The target is an Nmd3 N-terminal domain-containing protein from a Candidatus Woesearchaeota archaeon, possibly just one domain of it: MQKQKHAKYYEGILQLRNPTKEIISFVRKKIEKSRTNIAKEIRLKNGIDLYLSSQRFTRQLGLLLQKRFPGILITSRKLHTISKKTGKRLYRVTVLFKYLPIKLGKQITFKGMKLTVVQIERNTIIAKELSGKKHKIKLKELADLILP

The starting design is a 93-residue minibinder: QFTEDEEEEIEDLADFLELKIEQGIDPESDEFKEQIDEFFEERNEESRKMFEKNLGEILKKAVEELNKKFKGKKPKEYKEEIKKLLKKLLKNQ

Backbone model:
């Protein structure tokens, strides 16, 4: 029997994929210190979806995640409704953060090359061949490939 | 000198400032003033009452000083520099 929920308003969905315990703790602490409520929480095998009451807070939290942790941030916005009383447009946002566990010294395979990570930036890494040749690689490109 | 709860709030203030500095915010702009107001509007009641009422001016001053010191270039320990500056400014209010 599905539990009848209190009519909990939401404007954003924060989707965490492959999160660490640290990432989950970071997210929950930020929500705790805010006025934002979790209207619904859905656990998945590889992540968690948090339905949040504030669109602005959800977007800002996504930016903080991308700044603090290596990963891919994808944001989309969709018109939900238009208020009959005020004519104001109400949007819902989906913020996906996919954690990529990339650390200094990690060996990766990229385009058939074995590389060692030597530097990590927010949106890129620098990885080095055995020869010493360096490659600058966008994290998005790594997310599209299976990492070793 | 700061309590554990105050340290957590300083951490959140530093996160906010770091994002705004990376976005190139002008500390004198109406846009930044609105973003400060929005930040505090979204804080819970305990967090909003943590410090004195002039936090908006402290945040503006912090951005001005950080922009001058770093000229938009970020050292590896940038967030710790922001926290250090916030603590100094909070003590001197």
């Amino acid at each position: 029997m599905q539990k009848q929920k209190h009519a909990k308003y939401y404007e954003g969905i924060l989707q965490l994929r492959n999160p660490t315990k640290e990432i989950i703790s970071f997210v929950r602490k930020k929500i705790e210190k805010s006025r934002t409520n979790i209207a619904k929480e859905i656990r998945l095998k590889n992540g968690i979806d948090l339905y949040l009451s504030s669109q602005r807070f959800t977007r800002q939290l996504g930016l903080l995640l991308q700044k603090r942790f290596p990963g891919i941030l994808i944001t989309s916005r969709k018109l939900h409704t238009i208020s009959k009383k005020t004519g104001k447009r109400l949007y819902r946002v989906t913020v996906l953060f996919k954690y990529l566990p990339i650390k200094l010294g990690k060996q990766i395979t990229f385009k058939g090359m074995k590389l060692t990570v030597v530097q990590i930036e927010r949106n890129t890494i620098i990885a080095k061949e055995l020869s010493g040749k360096k490659h600058k690689i966008k994290l998005k490109e790594l997310a599209d490939l299976i990492l070793p | 000198q700061f309590t554990e709860d105050e340290e957590e709030e300083i951490e959140d203030l530093a996160d906010f400032l770091e994002l705004k500095i990376e976005q190139g915010i002008d500390p004198e702009s109406d846009e930044f003033k609105e973003q400060i107001d929005e930040f505090f509007e979204e804080r819970n009641e305990e967090s909003r009452k943590m410090f004195e009422k002039n936090l908006g001016e402290i945040l503006k001053k912090a951005v001005e000083e950080l922009n001058k010191k770093f000229k938009g270039k970020k050292p590896k320990e940038y967030k710790e520099e922001i926290k250090k500056l916030l603590k100094k400014l909070l003590k001197n209010q």

The site on the target is rich in positive charge. One stretch carries Lys30, Lys33 and Arg35, while a helix presents Arg56, Arg59, Lys67 and Arg68 around the uncharged Phe57, Gln60, Leu63 and Leu64. The binder meets it with two acidic helices and the loop after the second.

The structures and binding effects here may be plausible, but all are computed and none measured. Each variant is compared with the parent, meaning the best design so far.

## Variant 1: K20E+E52K

Lys20, in the binder's first helix, only grazes target Gln60, and loop residue Glu52 has no lasting contact. With both charges reversed, computed binding goes up, and this becomes the parent.

Glu20 brushes target Arg56, while Lys52 stays off the target. Binder Glu18 gains a salt bridge to Arg68, and binder Gln35 a hydrogen bond to Arg56. An acid at 20 plausibly suits the positive surface, but neither change is tested alone.

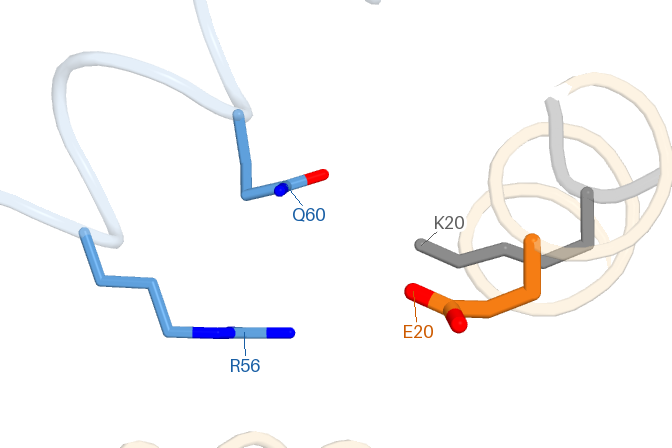
K20E beside target Arg56 and Gln60, with the old side chain gray, the new one orange and target residues blue. These views use one predicted model apiece and draw its polar contacts as dashes; the text follows the consensus of the predictions, so the two can differ.

## Variant 2: F16I+S47T

Phe16 in the first helix makes marginal contact with target Arg56, as Ser47 in the third does with target Lys33. The variant is more likely to bind, by the model, and both changes are kept.

The pose shifts, and Ile16 settles against target Gln60, Leu63 and Leu64, while Thr47 still just skims Lys33. Binder Asp5 and Glu8 gain salt bridges to Lys33 and Lys30 respectively, and Asp15 loses its bridge to Lys30. A compact aliphatic side chain may fit the leucine patch better than a ring, though Thr47 could also contribute.

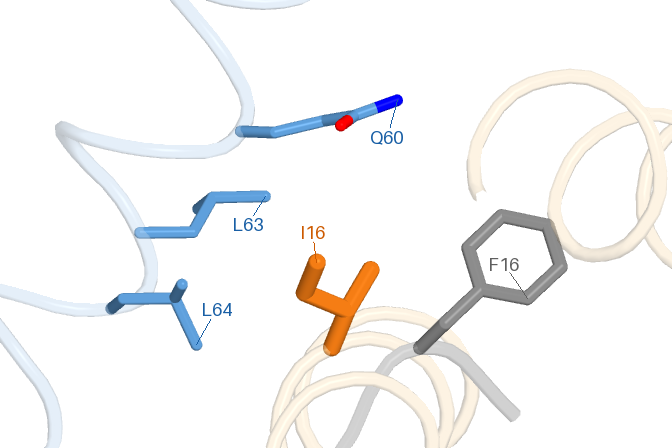
F16I with target Gln60, Leu63 and Leu64, the old binder overlaid on the new pose.

## Variant 3: E11L

In the parent, first-helix Glu11 is only just in reach of target Arg68. Leucine here is predicted to be harmless, and the parent stays. Its contact is equally faint, suggesting that this charge contributes little.

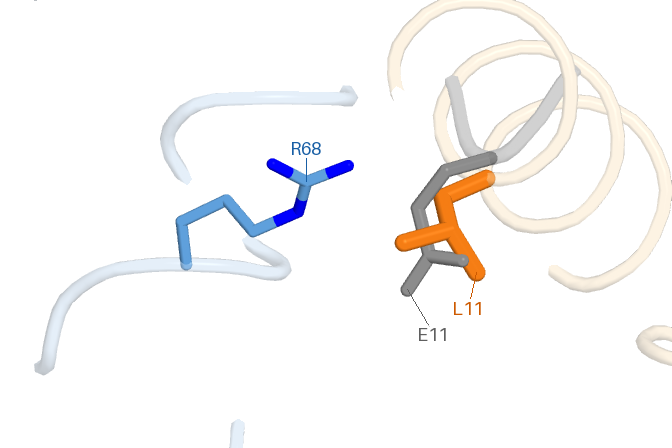
E11L next to target Arg68.

## Variant 4: F39D

Phe39, in the second helix, lightly touches target Gln60. Computed binding drops sharply with aspartate, so the change is discarded.

Asp39 also only grazes Gln60, but its neighbors suffer. Binder Glu38 loses its backbone hydrogen bond to Gln60, Glu41 its salt bridge to target Arg56, and Glu42 its packing against that arginine. The ring probably supports this helix in a way a small charged group cannot.

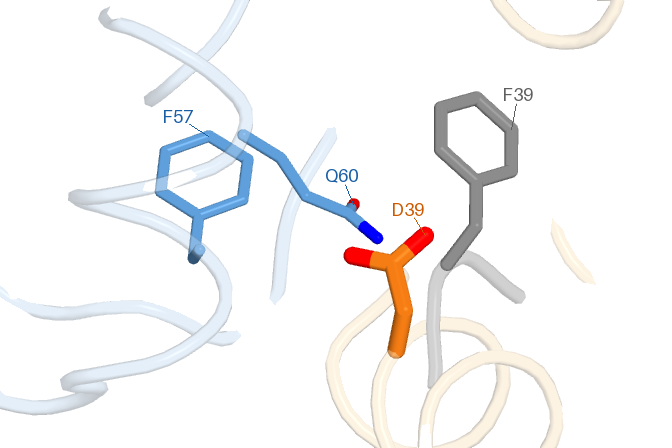
F39D with target Phe57 and Gln60, the old binder overlaid on the new pose.

## Variant 5: E38K+R43Y

Second-helix Glu38 lies against target Arg56, forms a salt bridge with it, and hydrogen-bonds to target Gln60 through its backbone. Loop residue Arg43 also bonds to Gln60. The pair is predicted to be harmful and is dropped.

Lys38 keeps only the packing against Arg56, and Tyr43 rests on target Lys33. Both bonds to Gln60 disappear, and a positive charge now faces an arginine. Either change could be responsible.

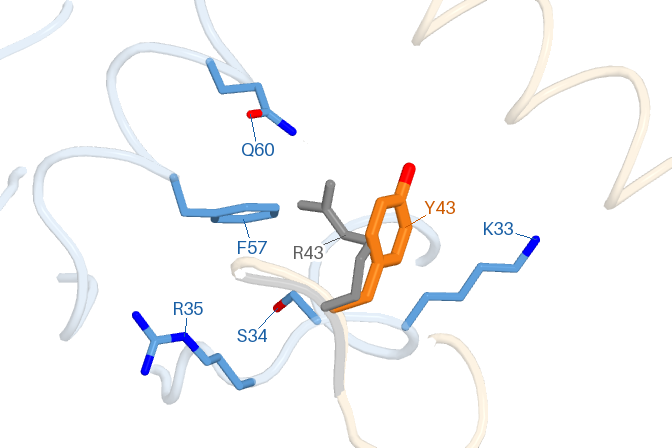
R43Y among target Lys33, Ser34, Arg35, Phe57 and Gln60.

## Variant 6: A62E

Ala62 sits in the fourth helix, with no consistent target contact. Glutamate makes the design more likely to bind, by the model, giving a new parent.

Glu62 stays off the target too. Binder Thr47 gains a hydrogen bond to the backbone of target Lys33, and binder Lys79 no longer sits near target Arg68. Extra negative charge may help at a distance, but no direct contact explains the gain.

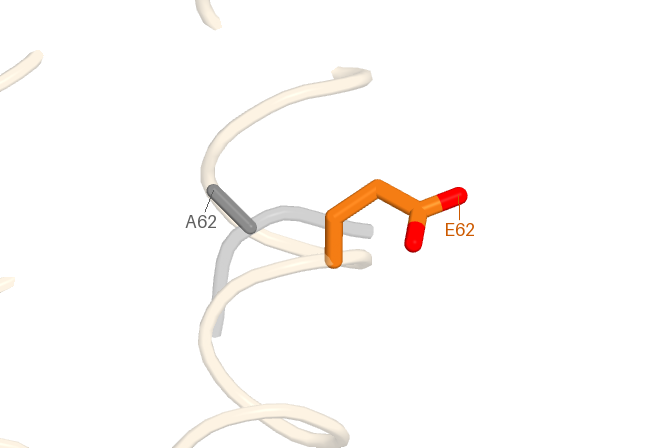
A62E, with no target residue close enough to draw.

## Variant 7: L55F+E65K

Leu55 and Glu65 are fourth-helix residues outside the interface. Computed binding holds level, and neither change is kept. The replacements also stay clear of the target. Binder Leu19 picks up contact with target Lys67, while Thr47 loses its hydrogen bond, which therefore seems dispensable.

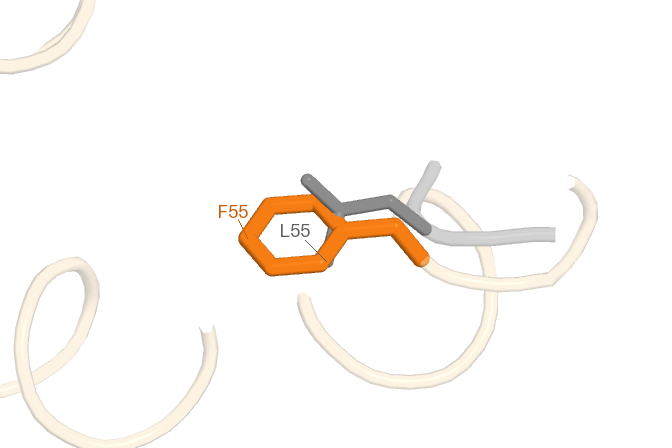
L55F, with no target residue in drawing range.

## Variant 8: E6Q+E65K

Neither Glu6, early in the first helix, nor Glu65 engages the target. The pair is predicted to be neutral, so the parent stands. Gln6 and Lys65 make no lasting contacts either. Losing these acids without cost suggests that overall charge alone is a poor guide.

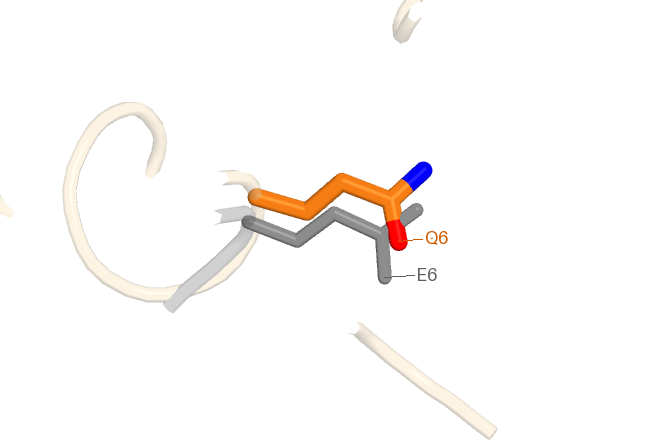
E6Q, with no target residue near enough to show.

## Variant 9: E65K+Y78F

Glu65 is now changed together with Tyr78, a fifth-helix residue also off the interface. By the model, binding is about as likely as before, and the parent is retained. Neither new side chain engages the target, and the tyrosine hydroxyl appears unnecessary.

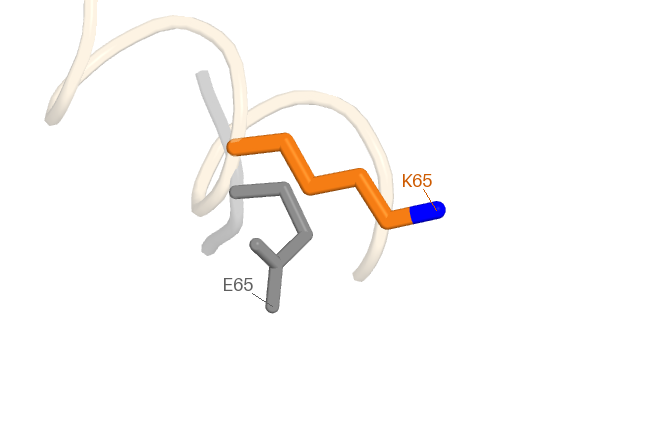
E65K, with no target residue close enough to appear.

## Variant 10: I16L+F39T

Ile16 nestles against target Gln60 and Leu64, and Phe39 brushes Gln60. This combination is predicted to be very harmful and is set aside.

Leu16 keeps the same partners, and Thr39 even hydrogen-bonds to Gln60. However, binder Glu38 and Glu42 lose their contacts with Gln60, and Glu42 its salt bridge to target Arg56. The resemblance to F39D points to the missing ring, although I16L cannot be cleared.

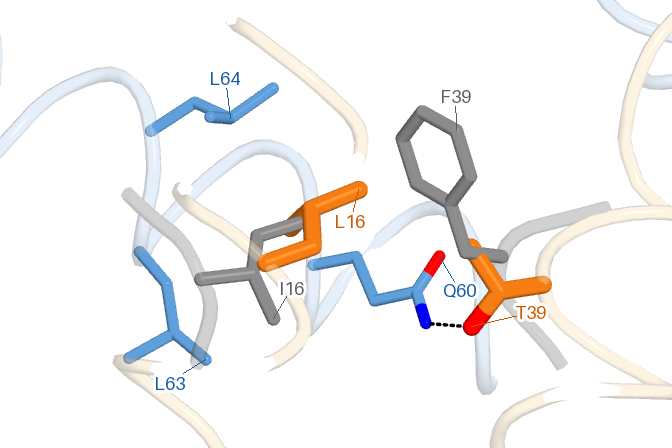
I16L+F39T with target Gln60, Leu63 and Leu64.

## Variant 11: D12S+E22D

In the first helix, Asp12 forms salt bridges with target Lys30 and Arg68 and touches Leu64, while Glu22 pairs with target Arg122. Computed binding is essentially unchanged, and the parent stays.

Ser12 hydrogen-bonds to Lys30 and still touches Leu64, while Asp22 scarcely reaches Arg122. Binder Asp5 gains a bridge to target Lys29. This acid-rich helix seems able to compensate for lost pairings.

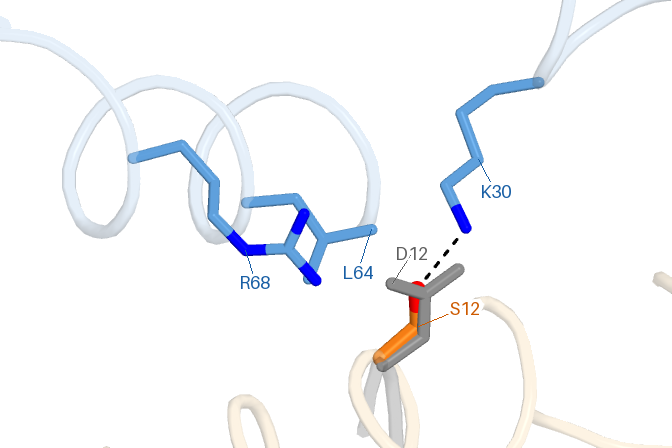
D12S with target Lys30, Leu64 and Arg68.

## Variant 12: Q23A+E42R

First-helix Gln23 skims target Leu63 and Gln66. Second-helix Glu42 forms a salt bridge with target Arg56, hydrogen-bonds to Ser54, lies against Arg56, Phe57 and Gln60, and bonds backbone to backbone with Arg35. The variant is less likely to bind, by the model, and is not kept.

Ala23 loses touch with the target. Arg42 trades that whole network for a hydrogen bond to the backbone of target Lys33, and binder Glu38 loses contacts with Arg56, Arg59 and Gln60. Charge reversal beside Arg56 is the likelier cause, though it is not isolated.

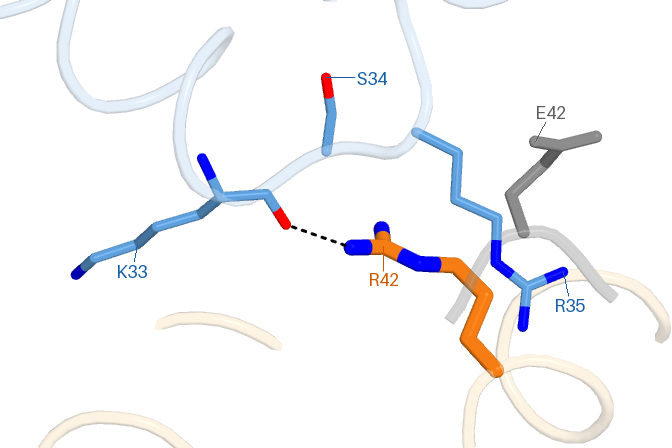
E42R with target Lys33, Ser34 and Arg35, the old binder overlaid on the new pose.

## Variant 13: E18R+E41A

First-helix Glu18 pairs with target Lys67. Second-helix Glu41 lies along target Arg56 in a salt bridge, and its backbone bonds to target Arg35. Computed binding goes down steeply, so the parent remains.

Arg18 hardly reaches Lys67, and Ala41 keeps only the backbone bond. Binder Glu42 also loses its bridge to Arg56, and both it and Glu38 let go of target Gln60. Removing acids from both helices probably costs too much charge pairing, but their shares are unknown.

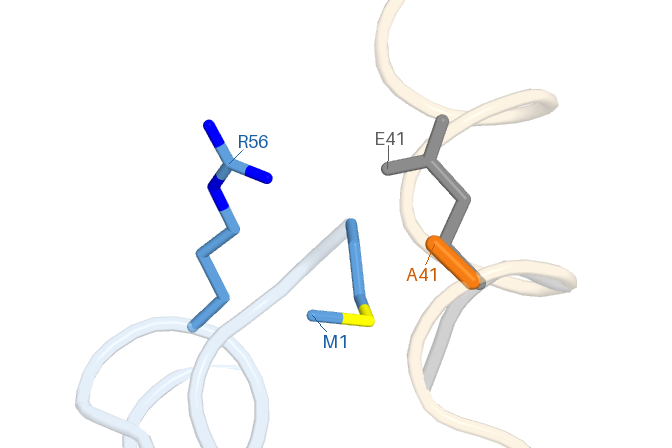
E41A with target Met1 and Arg56.

## Variant 14: E22D

Glu22, the salt-bridge partner of target Arg122, is now shortened on its own. The change is predicted to be harmless but is not carried forward. Asp22 keeps the bridge, so either acid seems to serve.

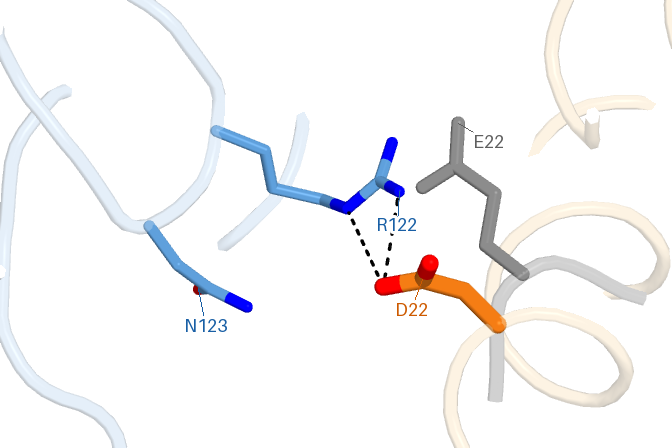
E22D near target Arg122 and Asn123.

## Variant 15: I36L

Ile36 lies in the second helix without any persistent target contact. With leucine, computed binding goes down, and the change is dropped.

Leu36 is also off the interface, yet binder Glu38, Glu42 and Arg43 all lose contacts with target Gln60, even as Glu38 gains a bridge to Arg56. The different branching may alter the binder's internal packing and nudge the helix.

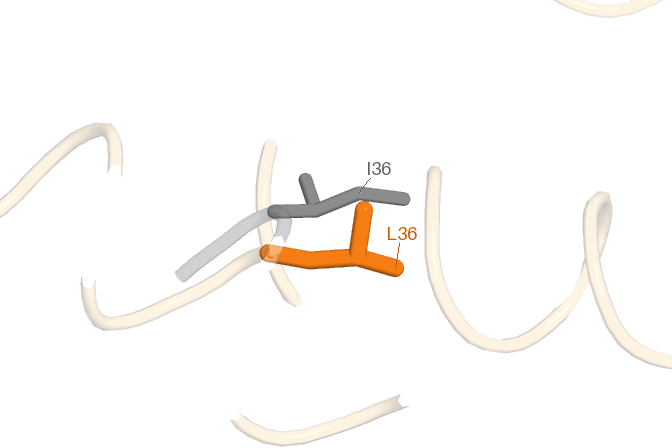
I36L, with no target residue close enough to draw.

## The final design and what the target favors

The best design is variant 6, carrying F16I+K20E+S47T+E52K+A62E. It has a confidently modelled interface and is predicted to be far more likely to bind than the start: QFTEDEEEEIEDLADILELEIEQGIDPESDEFKEQIDEFFEERNEETRKMFKKNLGEILKKEVEELNKKFKGKKPKEYKEEIKKLLKKLLKNQ

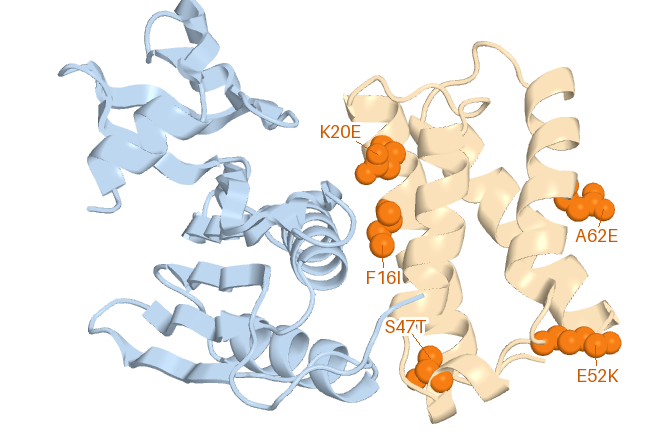
The final complex, with the target pale blue, the binder pale orange and side chains that differ from the start as orange spheres.

The predictions favor acids at binder positions 38, 41 and 42, facing target Arg56 and Arg59, with Arg43 bonding to Gln60 and Asn44 holding the backbone around target Lys33. Along the first helix, they favor aliphatic Ile16 and Leu19 on the target's leucine patch, flanked by acids facing Lys30, Lys33, Lys67, Arg68 and Arg122. Positions 11, 12 and 22 allow some latitude, as do the outlying 6, 55, 65 and 78.

What the predictions disfavor are variants with positive residues at 18, 38 or 42, small polar residues in place of Phe39, or even leucine for Ile36. Every variant with lower computed binding loses the backbone bond from position 38 to target Gln60, so preserving the seating of the second helix looks like the priority.